Substitutions in a minibinder against an enterobacterial MmcQ/YjbR family protein

The site on this MmcQ/YjbR family DNA-binding protein posed a mixed chemical problem. Its loops and strands set aromatic and aliphatic side chains among charged and polar ones, so a binder had to cover greasy surface without leaving polar groups buried and unpaired. All structures and outcomes described here were computed by structure prediction, and none was tested experimentally.

Target sequence: MDGKTLQAHAKRVALEMPFTEHCWPFGPEYDVFKVGGKIFMLMATVRGRLHVSLKSDPETSLLNQQIYRGVEPGYHLNKKHWISVYGTDDVTVTDLITDSWNLVVDKLPNKDQKRIRPT

Starting binder, 66 residues: NPFRKLNEADFLRARAFFRRLAPEPIADMVAKNGRSMTLANMRELAGVVFEGEPEKIAEYDRIMAQ

The predicted pose of the binder on its target:
């Protein structure tokens, strides 16, 4: 997918995740997506490259970078905990966003997890 | 009030901190947008950029508490 298609897809997926907020705490250049007050996705353009930044654990991050050409270490975020997605298929992008959302929610207080994940 | 915009002293401290420790795109964005950010938003930026680097986050907090 190209960068515009990537970001449009990522935005759609993120906004379908429960309790997701879309905001601009750092200015108009960074689209920020939060759950439980914590960031799980950012969208930006850096040096002409449109990308999506997502949380990932270090082992999964390394594996995804080996499997998918469009997944790189976090460009300007902590590379142990963030990846930058510049392009891959839409199913993979959906999975990576879902994984990031779950990583963030898993670290919220239990009361917030129960509110966000009904059942 | 962490929801107010940075005053000039806070902005200059934050700009200097990010120029020294952050990647250039982040430092440039702070220089451009920092006066329009709140104290809370600037602290959140430091937390994201330096996630897993508690010594740098602690230095941010020390500098901004002056």

Each candidate was made from the current lead, initially the starting binder, and compared with it. Substitutions always refer to binder residues.

1. The first candidate changed isoleucine 26 to phenylalanine and asparagine 41 to methionine. Ile26, in helix 2, had rested on target His76, while Asn41, in helix 3, had lain against target Pro25 and hydrogen-bonded to its backbone. The candidate came out far behind in the prediction and could not be placed reliably on the target. A bulky ring or the loss of a polar side chain might have been responsible, but the two were not separated.

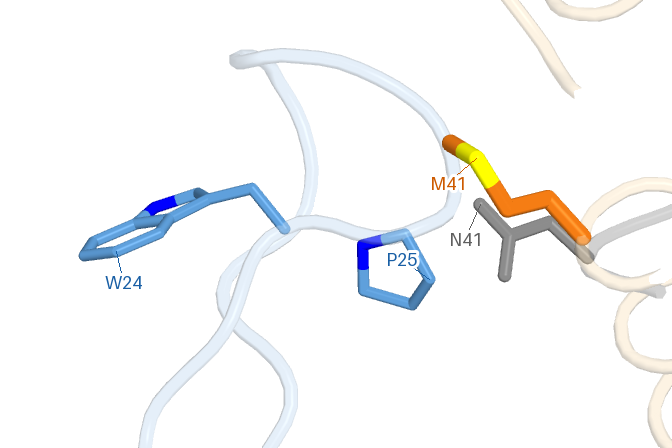
Asparagine 41 to methionine near target Trp24 and Pro25, with the old side chain gray, the new one orange and target residues blue, as in all close-ups. These views use one predicted model apiece and draw its polar contacts as dashes; the description keeps to bonds found in a majority of the models.

2. Isoleucine 26 to valine was paired with leucine 45 to methionine. The original residues had touched target His76 and, from helix 3, target Phe26, respectively. This candidate scored below the current lead. Both replacements kept those partners, but binder Pro25 lost contact with target Val46, suggesting that altered side-chain shapes had shifted the packing.

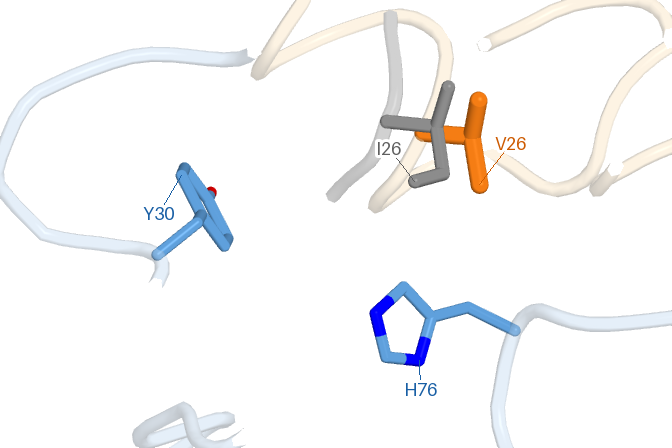
Isoleucine 26 to valine, with target Tyr30 and His76.

3. The same contacts, with target His76 and Phe26, were varied by changing isoleucine 26 to leucine and leucine 45 to glutamate. The modelled interface deteriorated sharply, and no dependable binding mode emerged. A carboxylate is costly to bury against an aromatic face, which made Glu45 a plausible cause, although Leu26 may have contributed.

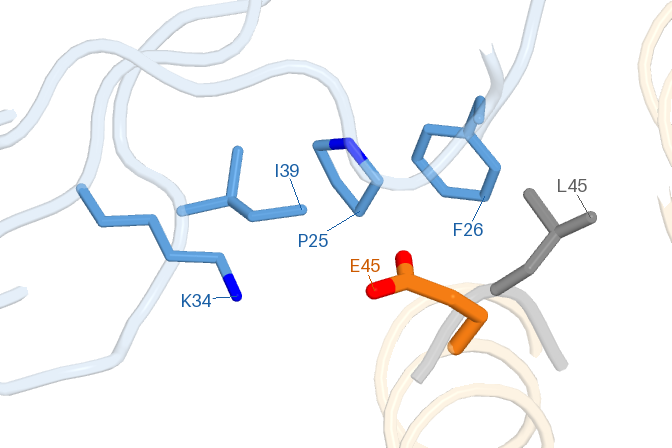
Leucine 45 to glutamate, with target Pro25, Phe26, Lys34 and Ile39.

4. This candidate carried valine 48 to methionine and glutamate 51 to glutamine. Val48, in helix 3, had sat against target Leu77 and Trp82. Glu51, in the following loop, had formed a salt bridge with target Lys55, hydrogen bonds with Asn78 and Trp82, and a contact with His81. The prediction put the candidate behind. Met48 reached further, to target Phe26 and Ile39, but binder Glu44 lost its contact with Phe26. Gln51 kept the hydrogen bonds without the salt bridge. Crowding or the missing charge could have outweighed the added packing.

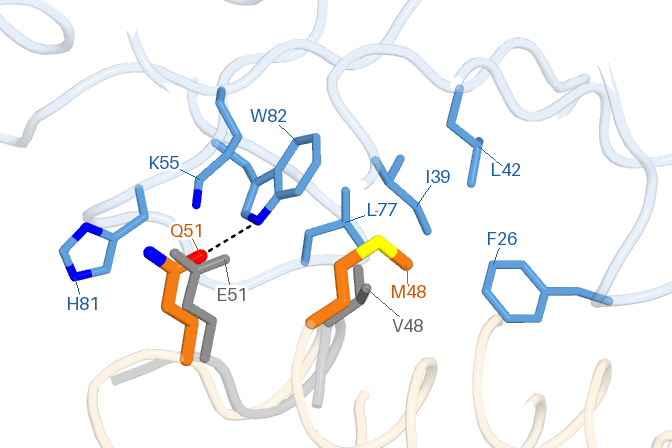
Valine 48 to methionine and glutamate 51 to glutamine, with target Phe26, Ile39, Lys55, Leu77, His81 and Trp82.

5. Leucine 45 to glutamine was made alone, at the residue lying against target Phe26. The candidate scored far below the current lead, and its placement was uncertain. Since glutamine is neutral and close to leucine in size, polarity at this hydrophobic contact was the likely problem, consistent with the glutamate of candidate 3.

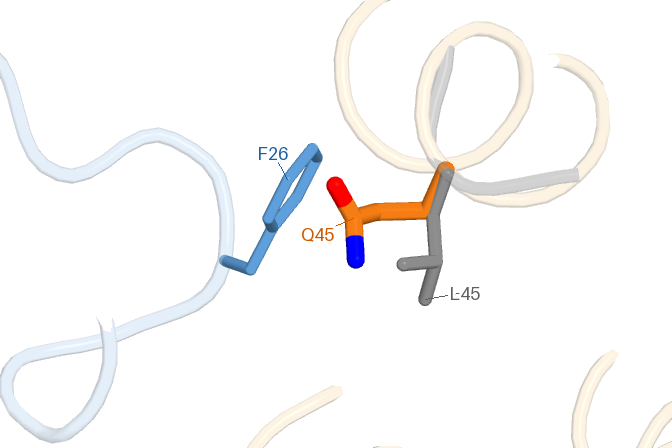
Leucine 45 to glutamine beside target Phe26, with the variant overlaid on the earlier design's pose.

6. Glutamate 44 to valine altered a helix 3 residue that had lain along target Phe26 and Ile39 and paired its charge with Lys34. It came out behind in the prediction, with no trustworthy pose. Valine is short, uncharged and less suited to a helix, so it probably could not replace a side chain that both packed and formed a salt bridge.

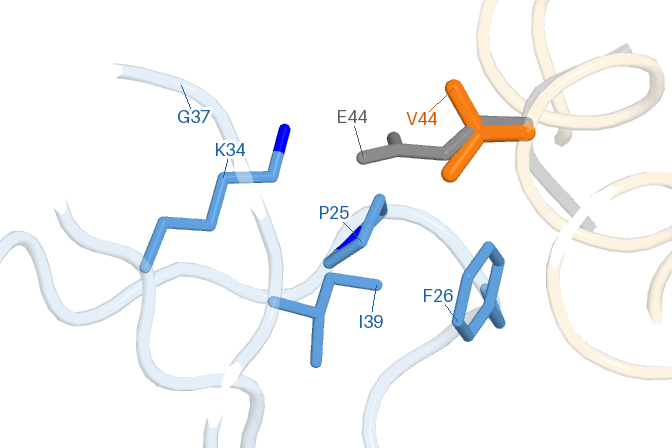
Glutamate 44 to valine, with target Phe26, Lys34 and Ile39.

7. Proline 23 to leucine was combined with asparagine 41 to aspartate. Pro23, in the loop before helix 2, had touched target His76, and Asn41 had made its backbone hydrogen bond and contact with target Pro25. The modelled interface improved, and this candidate became the current lead. Leu23 only grazed target Tyr75 and His76, while Asp41 stayed against Pro25 without the hydrogen bond. The contacts did not explain the gain.

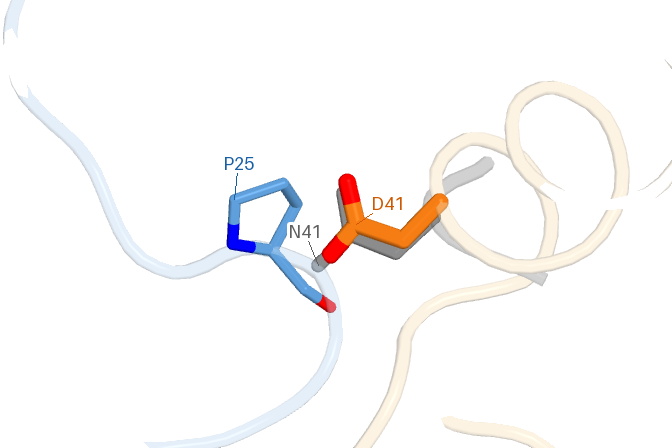
Asparagine 41 to aspartate beside target Pro25.

8. Methionine 29 to leucine changed a helix 2 residue that had rested on target Phe26 and Tyr30. The candidate scored above the current lead and replaced it. Leu29 kept Tyr30 and met target Glu29 instead of Phe26. Leucine is hydrophobic like methionine but less flexible, and may have fitted this surface at a smaller cost in conformational freedom.

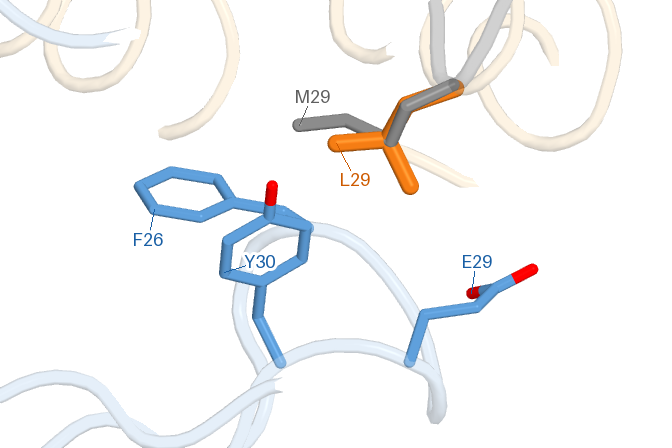
Methionine 29 to leucine, with target Phe26, Glu29 and Tyr30.

9. Two neighbors in helix 2 were changed, glutamate 24 to lysine and proline 25 to leucine. Glu24 had brushed target Arg47, and Pro25 in the current lead had touched target Val46 and His76. The candidate fell far behind in the prediction. Leu25 added target Tyr75 and binder Leu23 settled on His76, but Lys24 found no stable partner and binder Leu29 left target Glu29. Repulsion between Lys24 and target Arg47 was one possible cause, though neither substitution was tested alone.

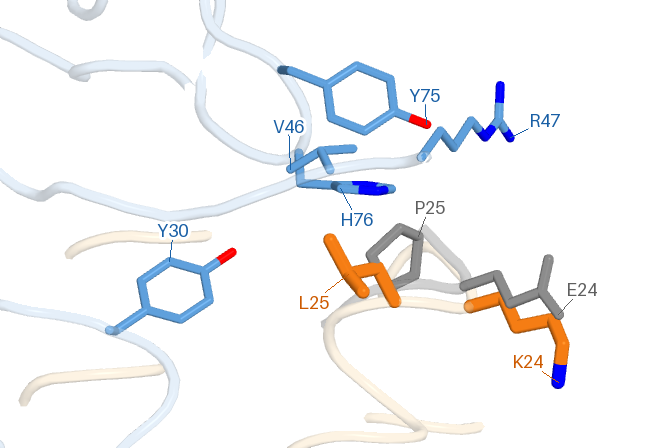
Proline 25 to leucine and glutamate 24 to lysine, with target Val46, Arg47, Tyr75 and His76.

10. Leucine 45 to methionine, at the contact with target Phe26, was joined by glutamate 53 to asparagine, at a loop residue that had lightly touched target Asn78. The result scored well below the current lead. Met45 remained on Phe26, and Asn53 made no lasting contact. Binder Lys32 and Glu51 packed against their salt-bridge partners, but binder Leu29 lost target Glu29 and binder Pro25 lost target Val46. That last loss had also accompanied Met45 in candidate 2, hinting that methionine shifted the binder's seating.

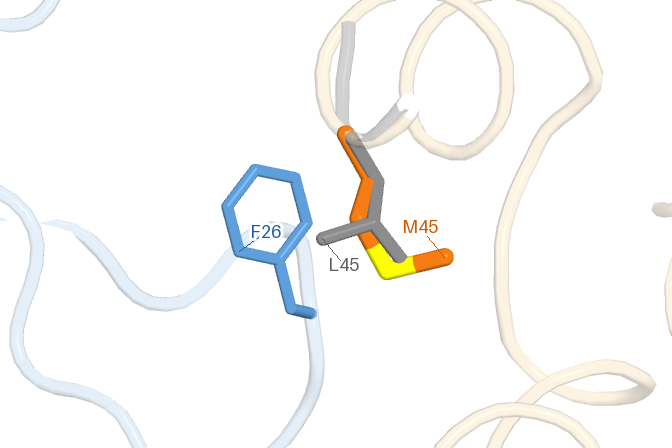
Leucine 45 to methionine beside target Phe26.

11. Methionine 37 to phenylalanine altered the loop between helices 2 and 3, where the methionine had touched target Phe26. The modelled interface deteriorated markedly. Phe37 still met Phe26, but binder Leu29 lost target Glu29. A rigid ring may have adapted less well than the flexible methionine, displacing the adjoining helix.

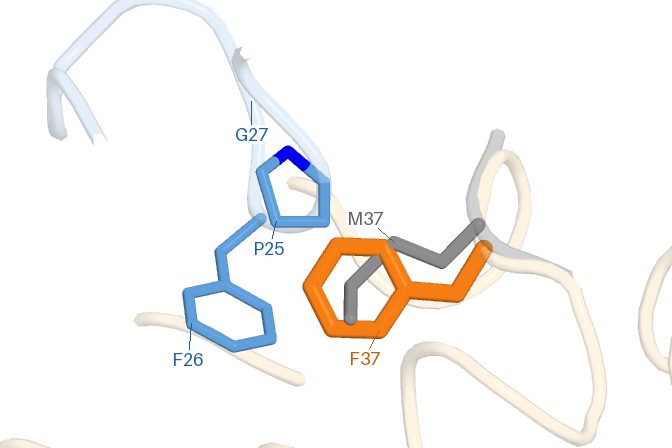
Methionine 37 to phenylalanine, with target Pro25, Phe26 and Gly27.

12. Glutamate 44 to tyrosine replaced the residue that had spanned target Phe26, Ile39 and Lys34. This candidate came out far behind, and the prediction gave no reliable arrangement of the complex. Together with the valine of candidate 6, it suggested that neither a small nor a large neutral side chain made up for the carboxylate facing Lys34.

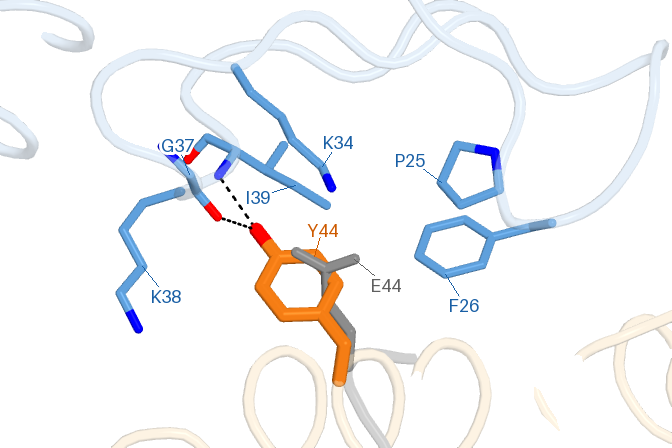
Glutamate 44 to tyrosine, with target Phe26, Lys34, Gly37 and Ile39.

13. Proline 25 to tryptophan was made together with alanine 46 to valine. Pro25 had touched target Val46 and His76, whereas Ala46, in helix 3, had no consistent target contact. The candidate came out ahead in the prediction and became the current lead. Trp25 lay against target Tyr30, Ala44, Val46, Tyr75 and His76, with a backbone hydrogen bond to His76. Binder Leu23 also gained His76, and binder Asn33 gained target Gly27. The broad indole probably filled a hydrophobic and aromatic patch that proline had only partly covered. The binder's new Val46 remained off the interface, but an indirect contribution could not be excluded.

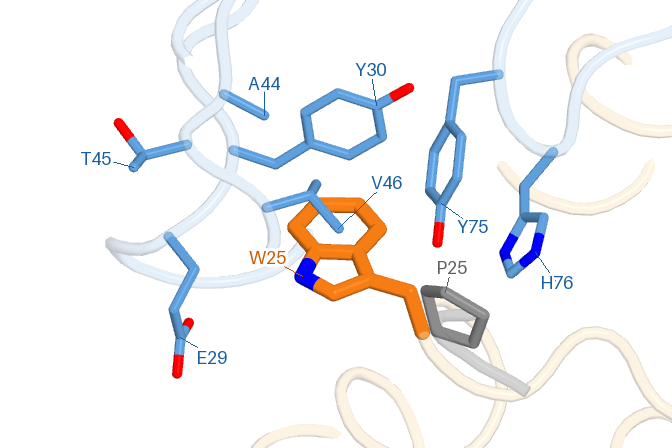
Proline 25 to tryptophan, with target Tyr30, Ala44, Val46, Tyr75 and His76.

14. In helix 4, proline 54 to glutamate and glutamate 55 to aspartate changed residues with no persistent target contact. The candidate scored above the current lead and was carried forward. The new residues also stayed clear of the target, so contacts offered no explanation. Acidic side chains often stabilize the start of a helix, which may have mattered here.

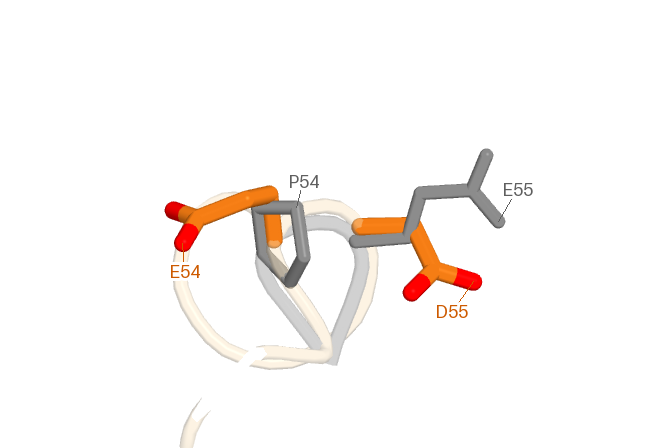
Proline 54 to glutamate and glutamate 55 to aspartate, with no target residue near enough to be drawn.

15. Asparagine 33 to isoleucine was paired with glutamate 51 to aspartate. Asn33, in helix 2, had hydrogen-bonded to target Glu29 and the Phe26 backbone while touching Gly27, and Glu51 had engaged target Lys55, Asn78, His81 and Trp82. The modelled interface deteriorated greatly. Ile33 merely rested on Phe26, while the shorter Asp51 kept its polar interactions but lost His81. Binder Trp25 lost target Ala44 and its hydrogen bond to His76, and binder Leu29 lost target Glu29. Removing the Asn33 hydrogen bonds may have loosened helix 2, although Asp51 could have shared the blame.

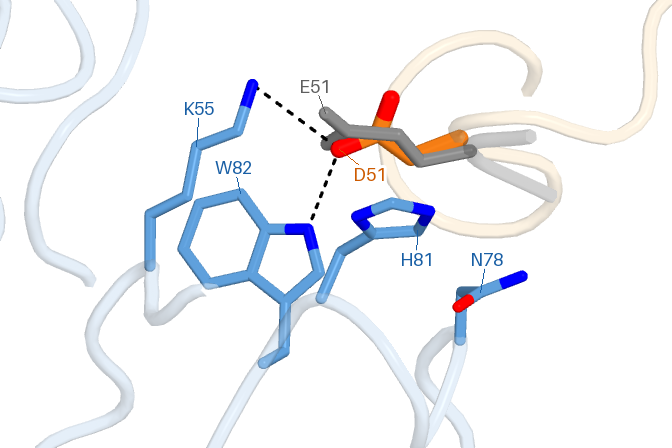
Glutamate 51 to aspartate, with target Lys55, Asn78, His81 and Trp82.

16. Asparagine 33 to tyrosine was made alone, at the residue that had bridged target Phe26, Gly27 and Glu29. It scored far below the current lead. Tyr33 lay along target Gly27, Pro28 and Glu29 and hydrogen-bonded to Glu29, but not to the Phe26 backbone. Binder Trp25 lost its hydrogen bond to target His76, Leu29 lost target Glu29, and Val48 lost target Leu77. Isoleucine had also lacked the bond to Phe26, suggesting that the compact amide held the binder in register.

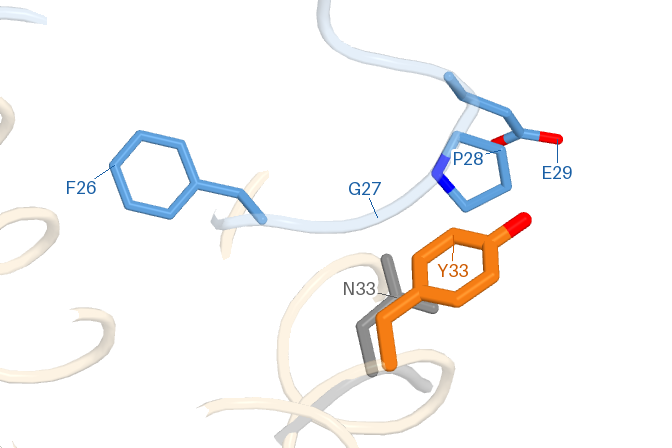
Asparagine 33 to tyrosine, with target Phe26, Gly27, Pro28 and Glu29.

Candidate 14 was the best design overall. It carried Leu23, Trp25, Leu29, Asp41, Val46, Glu54 and Asp55, scored far above the starting binder, and had a confidently predicted interface.

Final binder: NPFRKLNEADFLRARAFFRRLALEWIADLVAKNGRSMTLADMRELVGVVFEGEEDKIAEYDRIMAQ

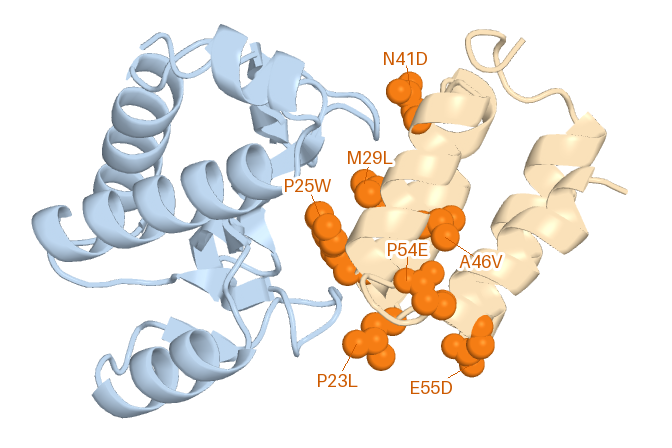
The final complex, with the target pale blue, the binder pale orange and side chains differing from the start as orange spheres.

For this target, the predictions favored hydrophobic packing held in place by well-matched polar groups. On the binder, they favored tryptophan at 25 against the target patch from Tyr30 to Tyr75 and His76, with Leu23 and Ile26 on His76 and leucine at 29 on Tyr30. Target Phe26 was best served by binder Met37 and Leu45, and target Leu77 and Trp82 by the compact Val48. The favored polar anchors were binder Asn33 on the Phe26 backbone and Glu29, and glutamates at 44 and 51 facing target Lys34 and Lys55. Binder Lys32 paired with target Glu29 and Asp41 lay on target Pro25, while Val49 and Glu53 hydrogen-bonded to target Asn78.

The predictions argued most directly against a polar residue at binder position 45, a neutral replacement at 44, and aromatic rings at 33 or 37. Changes at 24, 26, 48, 51 and 53, and methionine at 41 or 45, fell behind only in combination, so those warnings were weaker. Added contacts did not by themselves improve the modelled interface when existing ones were lost.